Editing a nanobody against a mycobacterial Ltp-like protein

Target sequence: MSPASQQNAVRKAQEYLAISAFSRSGLIGQLEYEGFSTADATFAVDSITVDWNEQAVEKAQEYLSISAFSPQGLVEQLEYEGFTPSQAAYGVSIAYQ

Starting nanobody sequence: QVQLQESGGGLVQAGGSLRLSCAASGTDVSINPGGWYRQAPGKERELVASIKITGRTNYADSVKGRFTISRDNAKNTVYLQMNSLKPEDTAVYYCAVLQPDPETGYYLYLYWGQGTQVTVSS

The predicted pose of the binder on its target:
């Protein structure tokens, strides 16, 4: 794919991360929703240095700022967002304190 | 339906200040992250500042230290305080809110205001 398309995908991914937290698969899907190819979206997300465990923490904090969750309910919500089971468990373990 | 109404733009001399306001309806700024974007003539729209649900903020490098994003959840309003303005800040400024797309429920949608003009004279 063209270098311009890849660079724009990177810019868009960074814009999303600046405003909200995402799982890796969630951010790739979000770029696909924007119209980027799967290849460009995957390239963009994997070219950015992201701590996906910290993304899970931030997403859990967002959910807790809005509503009450049981710890297991919050883990399940993070998994629904596309976080791995270990990322979701980590995110909840930090945010639920 | 989501509606975002910007105000506070205008003409100001370099070094001056402006405060932009974004009154929201049909969305709740306390549970949906928001931001300010700008588009100068001949340029693509770019993120200026964002505020997350938790209250954490992020800024474009070109505005750090000069601009401050904030929100008033009781008024359902997002603000951008713009200090030490430069001619390079001249642009149309758009408020945006990010919330789930009601058609899919899985993906997010950026809702946009109509924009407010900021012109900084040298």
């Amino acid at each position: 794919m063209s270098p311009a398309s890849q660079q724009n995908a990177v810019r868009k991914a960074q814009e999303y991360l600046a405003i909200s937290a995402f799982s890796r698969s969630g951010l790739i899907g979000q770029l696909e929703y924007e119209g980027f190819s799967t290849a460009d979206a995957t390239f963009a997300v994997d070219s950015i240095t992201v701590d996906w465990n910290e993304q899970a923490v931030e997403k859990a904090q967002e959910y807790l700022s809005i509503s009450a969750f049981s710890p297991q309910g919050l883990v399940e919500q993070l998994e629904y967002e596309g976080f791995t089971p270990s990322q979701a468990a980590y995110g909840v373990s930090i945010a639920y304190q | 339906q989501v509606q975002l109404q910007e105000s506070g733009g205008g003409l100001v001399q370099a070094g001056g200040s402006l405060r932009l306001s974004c009154a929201a309806s049909g969305t709740d700024v306390s549970i949906n992250p928001g931001g300010w974007y700008r588009q100068a003539p001949g340029k693509e729209r770019e993120l200026v500042a964002s505020i997350k649900i938790t209250g954490r903020t992020n800024y474009a490098d070109s505005v750090k230290g000069r601009f401050t994003i904030s929100r008033d959840n009781a008024k359902n309003t997002v603000y951008l305080q713009m200090n030490s303005l430069k001619p390079e800040d001249t642009a149309v400024y758009y408020c945006a809110v990010l919330q789930p797309d009601p058609e899919t429920g899985y993906y997010l949608y950026l809702y946009w205001g109509q924009g407010t003009q900021v012109t900084v004279s040298s």

The target was a putative surface-exposed lipoprotein from Mycobacteriaceae with an Ltp-like helix-turn-helix region. The site was mostly helical, with nonpolar side chains such as Tyr16, Ile19, Phe22 and Tyr33 near the acidic Glu58 and Glu62. All three of the nanobody's binding loops, CDR1, CDR2 and CDR3, touched it. Residues are numbered sequentially along each chain, without an antibody numbering scheme.

Every structure and outcome here reflects a computer's prediction, and none was measured in a lab. Each variant made one edit to the running best, initially the starting nanobody, and was compared with it.

The Leu98 to Lys variant showed reduced predicted binding. In CDR3, Leu98 had rested against the target's Tyr16 and Ile19. The variant could not be placed reliably on the target, so its contacts were unknown, but a charged amine plausibly suited this nonpolar patch poorly.

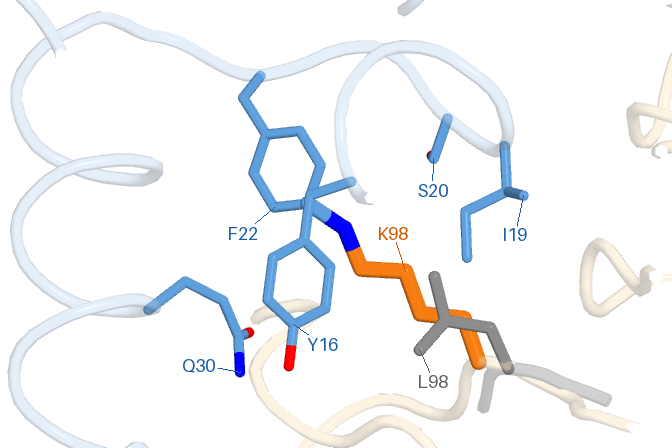
Leu98 to Lys, with the old side chain in gray, the new one in orange, and target residues including Tyr16 and Ile19 in blue. Here and below, any dashes link polar atoms that lie close in one sampled model; some don't hold up in repeat predictions, and the text doesn't count them.

For the Thr54 to His variant, the computed affinity declined. This CDR2 threonine had lain against the target's Gln61 and Glu62. No dependable binding arrangement emerged with histidine, whose ring may have been too bulky for the space.

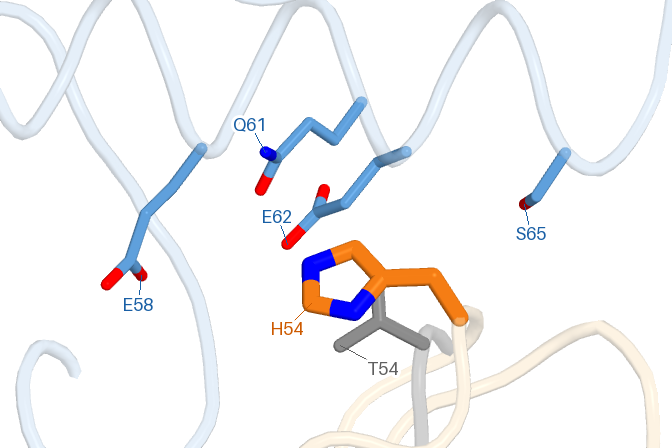
Thr54 to His, beside the target's Gln61 and Glu62.

Pro33 to Leu left the nanobody's modelled hold on the target looser. Pro33, in CDR1, had touched the target's Ile19, and the variant's position on the target was uncertain. Leucine is larger and lacks proline's backbone-restraining ring, and either difference could have mattered.

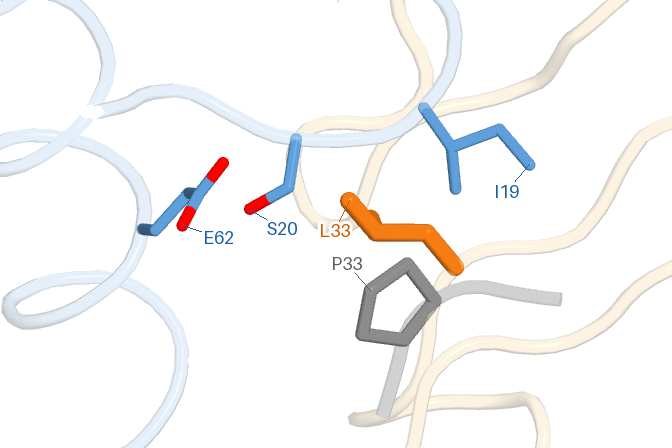
Pro33 to Leu, with the target's Ile19 and Ser20.

Changing Tyr109 to Arg gave what was predicted to be a far better binder. Both side chains at this CDR3 position only grazed the target's Tyr33, so direct contact did not explain the gain. Elsewhere, the backbone of the nanobody's Arg45 formed a hydrogen bond to the target's Arg11, which suggested a shift in how the two proteins met. This variant became the running best.

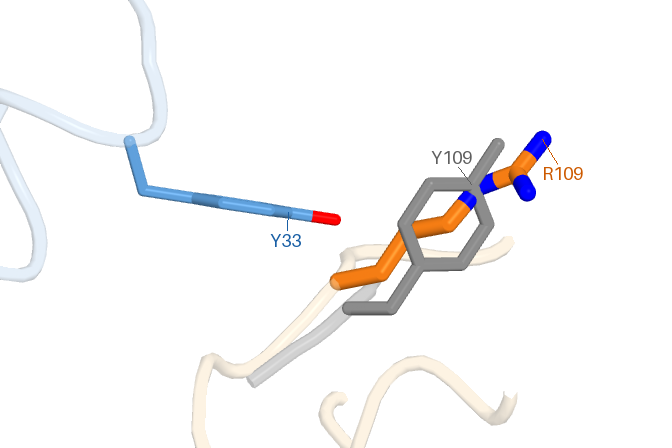
Tyr109 to Arg, near the target's Tyr33.

Lys52 to Met probably impaired binding, according to the prediction. In CDR2, Lys52 had touched the target's Ile19, donated a hydrogen bond to the backbone of Leu17 and formed a salt bridge, a pairing of opposite charges, with Glu58. Methionine lay against Ile19, Ser20 and Glu58 but could make neither polar interaction. The nanobody's Thr54 gained a hydrogen bond to Glu58, apparently too little to compensate.

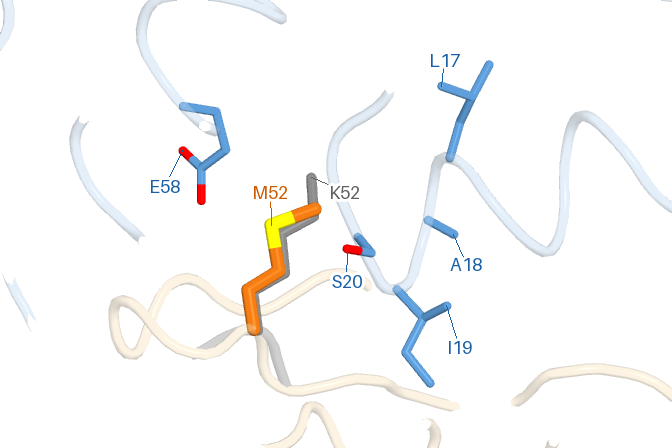
Lys52 to Met, among the target's Leu17, Ile19, Ser20 and Glu58.

The Thr54 to Val variant showed essentially unchanged predicted binding. Valine has nearly threonine's shape and kept the contacts with the target's Gln61 and Glu62. Together with the histidine result, this suggested that compact size mattered more here than the hydroxyl group. The running best kept threonine.

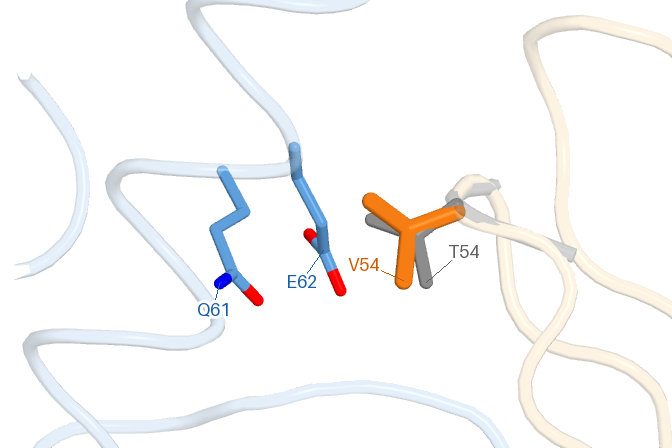
Thr54 to Val, against the target's Gln61 and Glu62.

For the Gly105 to Pro variant, the modelled affinity improved. Neither residue made lasting contact with the target. Glycine is flexible and proline rigid, so the edit may have steadied CDR3 just ahead of Tyr106 and Tyr107, which did touch it. Pro105 joined Arg109 in the running best.

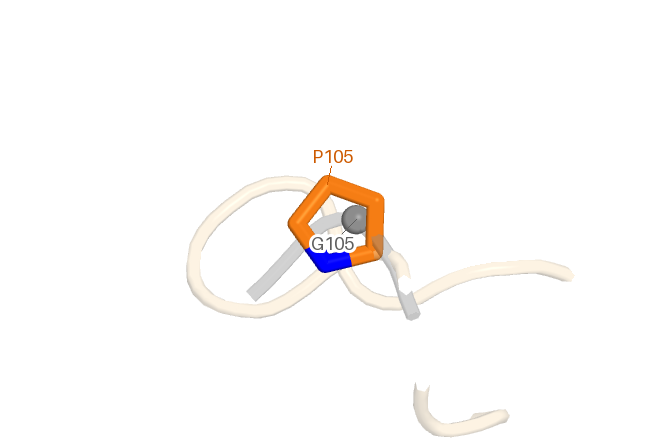
Gly105 to Pro, with no target residue close enough to be drawn.

Ile53 to Val left the computed hold on the target about as it was. Although one carbon smaller, valine preserved this CDR2 position's contacts with the target's Glu62 and Ile66, so that carbon seemed dispensable. The edit was not carried forward.

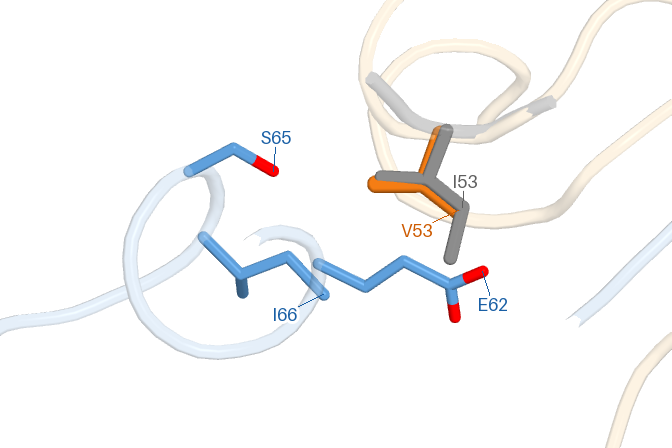
Ile53 to Val, with the target's Glu62, Ser65 and Ile66.

Pro33 to Leu, now made alongside Arg109 and Pro105, gave a far worse binder in the prediction. Leucine kept proline's contact with the target's Ile19 and also reached Ser20. However, the nanobody's Ile53 lost the target's Ile66, and its Thr54 lost Glu62. The larger side chain may have nudged CDR2 away from that helix, so one added contact came at a cost nearby.

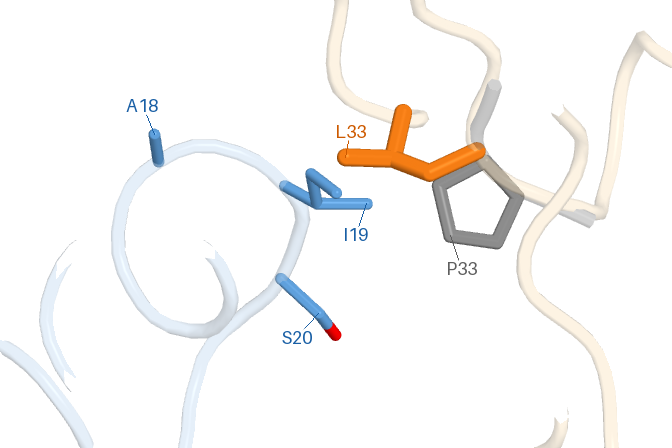
Pro33 to Leu, beside the target's Ala18, Ile19 and Ser20.

Ile53 to Phe was predicted to impair binding severely. The ring still touched the target's Glu62 but met Ser65 in place of the nonpolar Ile66. The nanobody's Thr54 also lost Glu62, and its Tyr106 lost a hydrogen bond to the backbone of the target's Glu81. Since valine had been tolerated, the ring was probably too large to fit without disturbing other contacts.

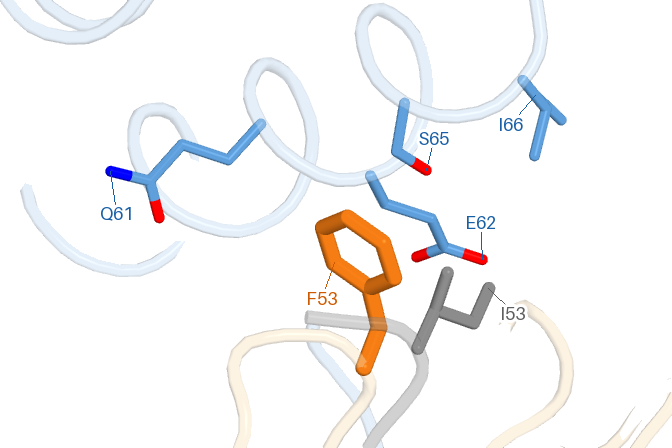
Ile53 to Phe, with the target's Glu62, Ser65 and Ile66.

The Ile31 to Glu variant showed about the same computed binding as the running best. At this CDR1 position, glutamate touched the target's Ile66 just as isoleucine had, perhaps through its carbon stem. The nanobody's Asn58 gained a hydrogen bond to the backbone of the target's Ala18, with no clear net benefit. Ile31 stayed.

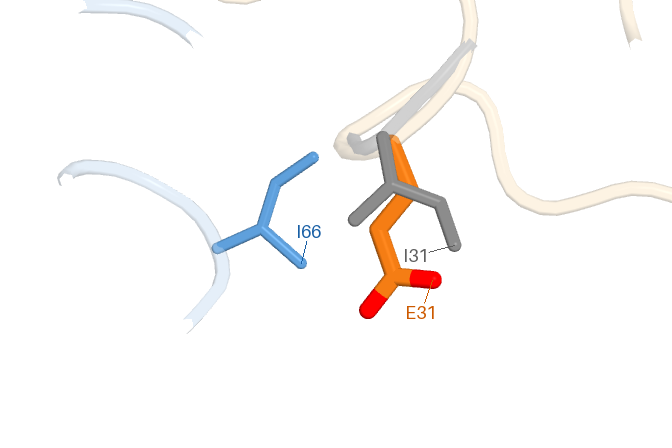
Ile31 to Glu, next to the target's Ile66.

For the Leu108 to Ile variant, the predicted affinity fell. In CDR3, Leu108 had pressed against the target's Phe22 and Gln30 while its backbone hydrogen-bonded to Gln30. Isoleucine kept both Gln30 interactions but lost Phe22, and the nanobody's Lys52 lost the target's Ala18. Isoleucine weighs the same as leucine but branches closer to the backbone, a shape that apparently could not meet the aromatic ring.

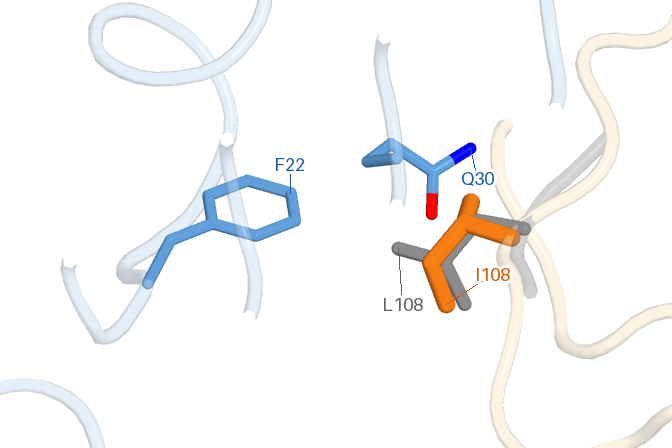
Leu108 to Ile, with the target's Phe22 and Gln30.

Arg56 to Lys left the modelled grip much as it was. This CDR2 arginine had only brushed the target's Glu58 and Gln61, and lysine brushed Gln61 alone. Keeping the positive charge at so peripheral a position presumably changed little, and Arg56 was retained.

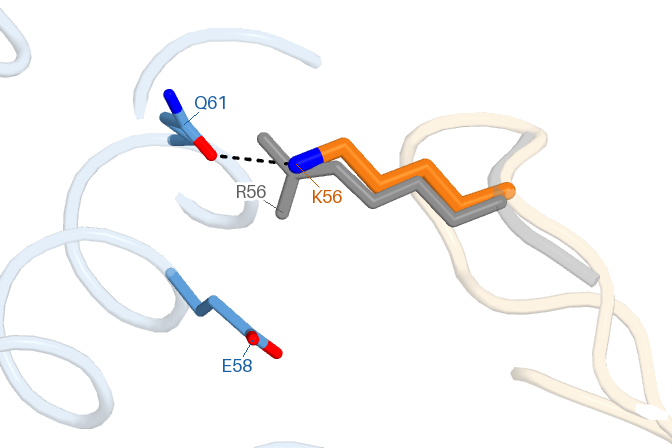
Arg56 to Lys, near the target's Glu58 and Gln61.

Changing Leu108 to Val produced a far weaker predicted binder. Valine kept the Gln30 interactions and touched the target's Tyr16, but it too missed Phe22. Although the nanobody's Tyr107 gained contact with Gln30, its Lys52 lost the target's Ala18 and the hydrogen bond to Leu17, and its Ile53 lost Ile66. The shorter side chain seemed to unsettle the interface well beyond its own position.

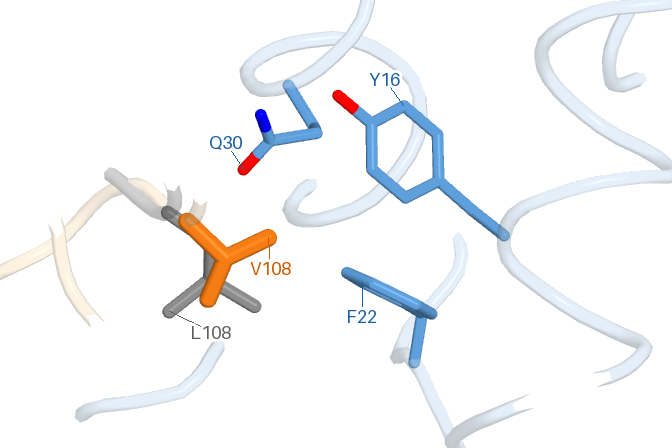
Leu108 to Val, among the target's Tyr16, Phe22 and Gln30.

Asn58 to Met probably made no real difference to the computed binding. Both side chains at this CDR2 position rested on the target's Ala18, whose lone methyl group may have offered little extra surface for methionine to cover. The running best kept asparagine.

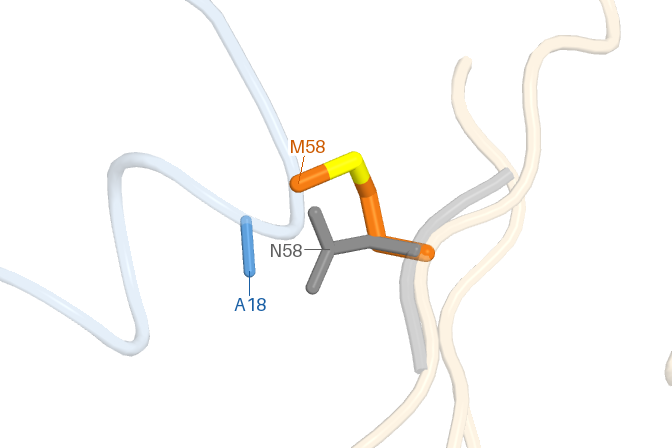
Asn58 to Met, against the target's Ala18.

The Leu110 to Glu variant showed improved predicted binding. Leucine had made no consistent target contact from this CDR3 position, whereas glutamate formed a salt bridge with the target's Lys12. The nanobody's Tyr106 and Tyr107 also gained contacts with the target's Glu81 and Gln30, respectively. These gains apparently outweighed any repulsion from the target's nearby Glu34, and Glu110 was added to the running best.

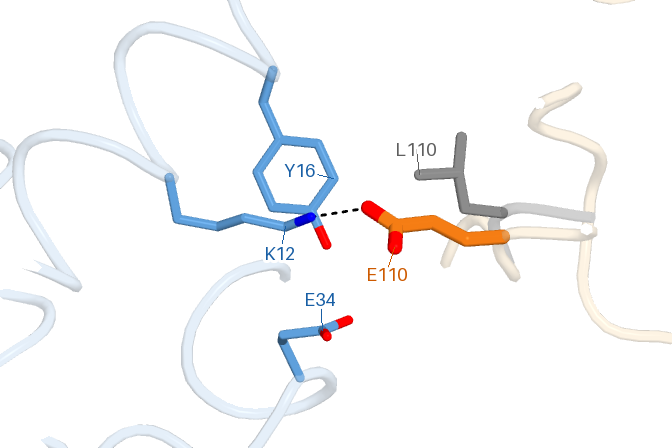
Leu110 to Glu, with the target's Lys12, Tyr16 and Glu34.

For the Leu108 to Lys variant, the modelled affinity dropped sharply. The backbone hydrogen bond to the target's Gln30 survived, as it can with many side chains, but the contact with Phe22 disappeared. Isoleucine, valine and lysine had all lost that contact, which pointed to leucine's fit against the ring as the important feature.

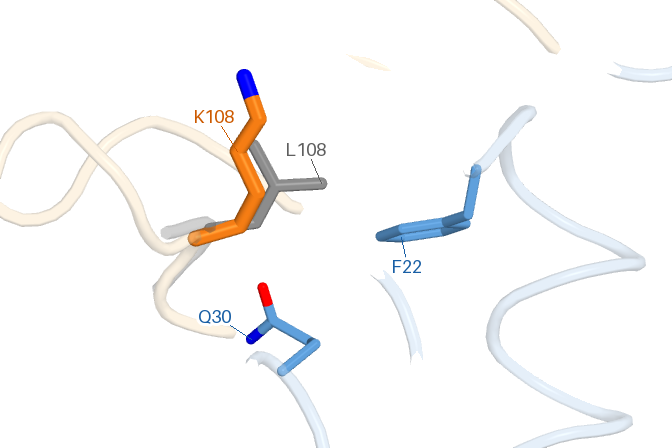
Leu108 to Lys, beside the target's Phe22 and Gln30.

Ile53 to Val, made this time with Glu110 present, left the predicted hold about the same. Isoleucine now touched only the target's Glu62, while valine touched both Glu62 and Ile66. The added contact brought no clear gain, and Ile53 remained.

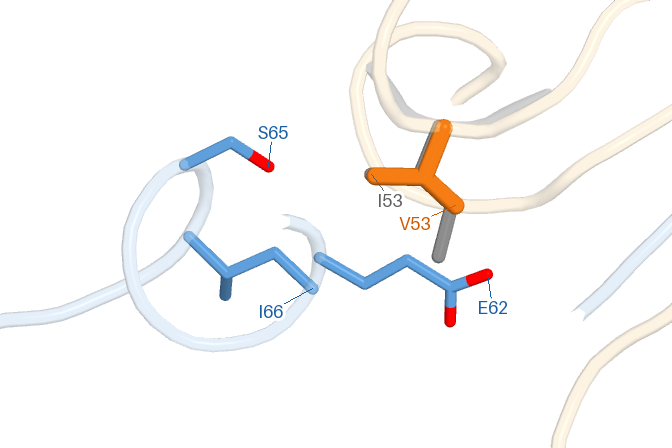
Ile53 to Val, near the target's Glu62, Ser65 and Ile66.

The best design overall carried three CDR3 edits: Tyr109 to Arg, Gly105 to Pro and Leu110 to Glu. It was predicted to bind far better than the starting nanobody, with a confidently modelled interface.

Final nanobody sequence: QVQLQESGGGLVQAGGSLRLSCAASGTDVSINPGGWYRQAPGKERELVASIKITGRTNYADSVKGRFTISRDNAKNTVYLQMNSLKPEDTAVYYCAVLQPDPETPYYLREYWGQGTQVTVSS

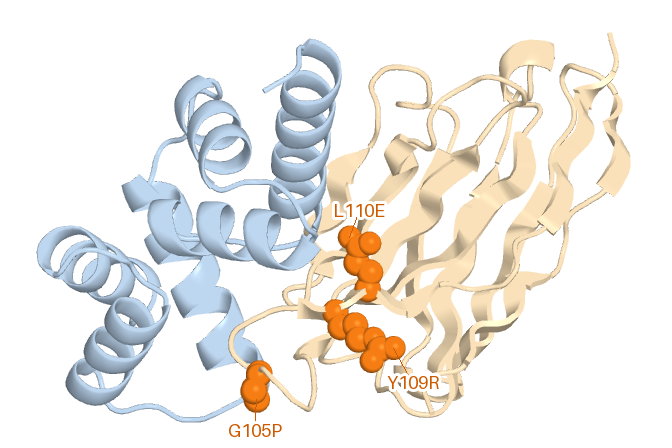
The final complex, with the target in pale blue, the nanobody in pale orange and the side chains that differ from the start as orange spheres.

For this target, the predictions favored a closely fitted nonpolar center. The nanobody's Pro33 and Leu98 covered the target's Ile19, joined in the final design by the framework's Tyr37 and Leu47, while Leu108 met Phe22. The aromatic Tyr106 and Tyr107 lay against the target's Tyr80 and Tyr33, though neither was varied. Around that center, the predictions favored complementary charges, with the nanobody's Lys52 paired to the target's Glu58 and its Glu110 to Lys12. They also favored compact, branched side chains at nanobody positions 53 and 54, and proline at 105 and arginine at 109, both of which seemed to act indirectly. Positions 31, 56 and 58 each tolerated the one alternative tried. The changes to avoid, by the same predictions, were lysine at 98, leucine at 33, bulky rings at 53 or 54, loss of the amine at 52, and any side chain at 108 that gave up contact with the target's Phe22.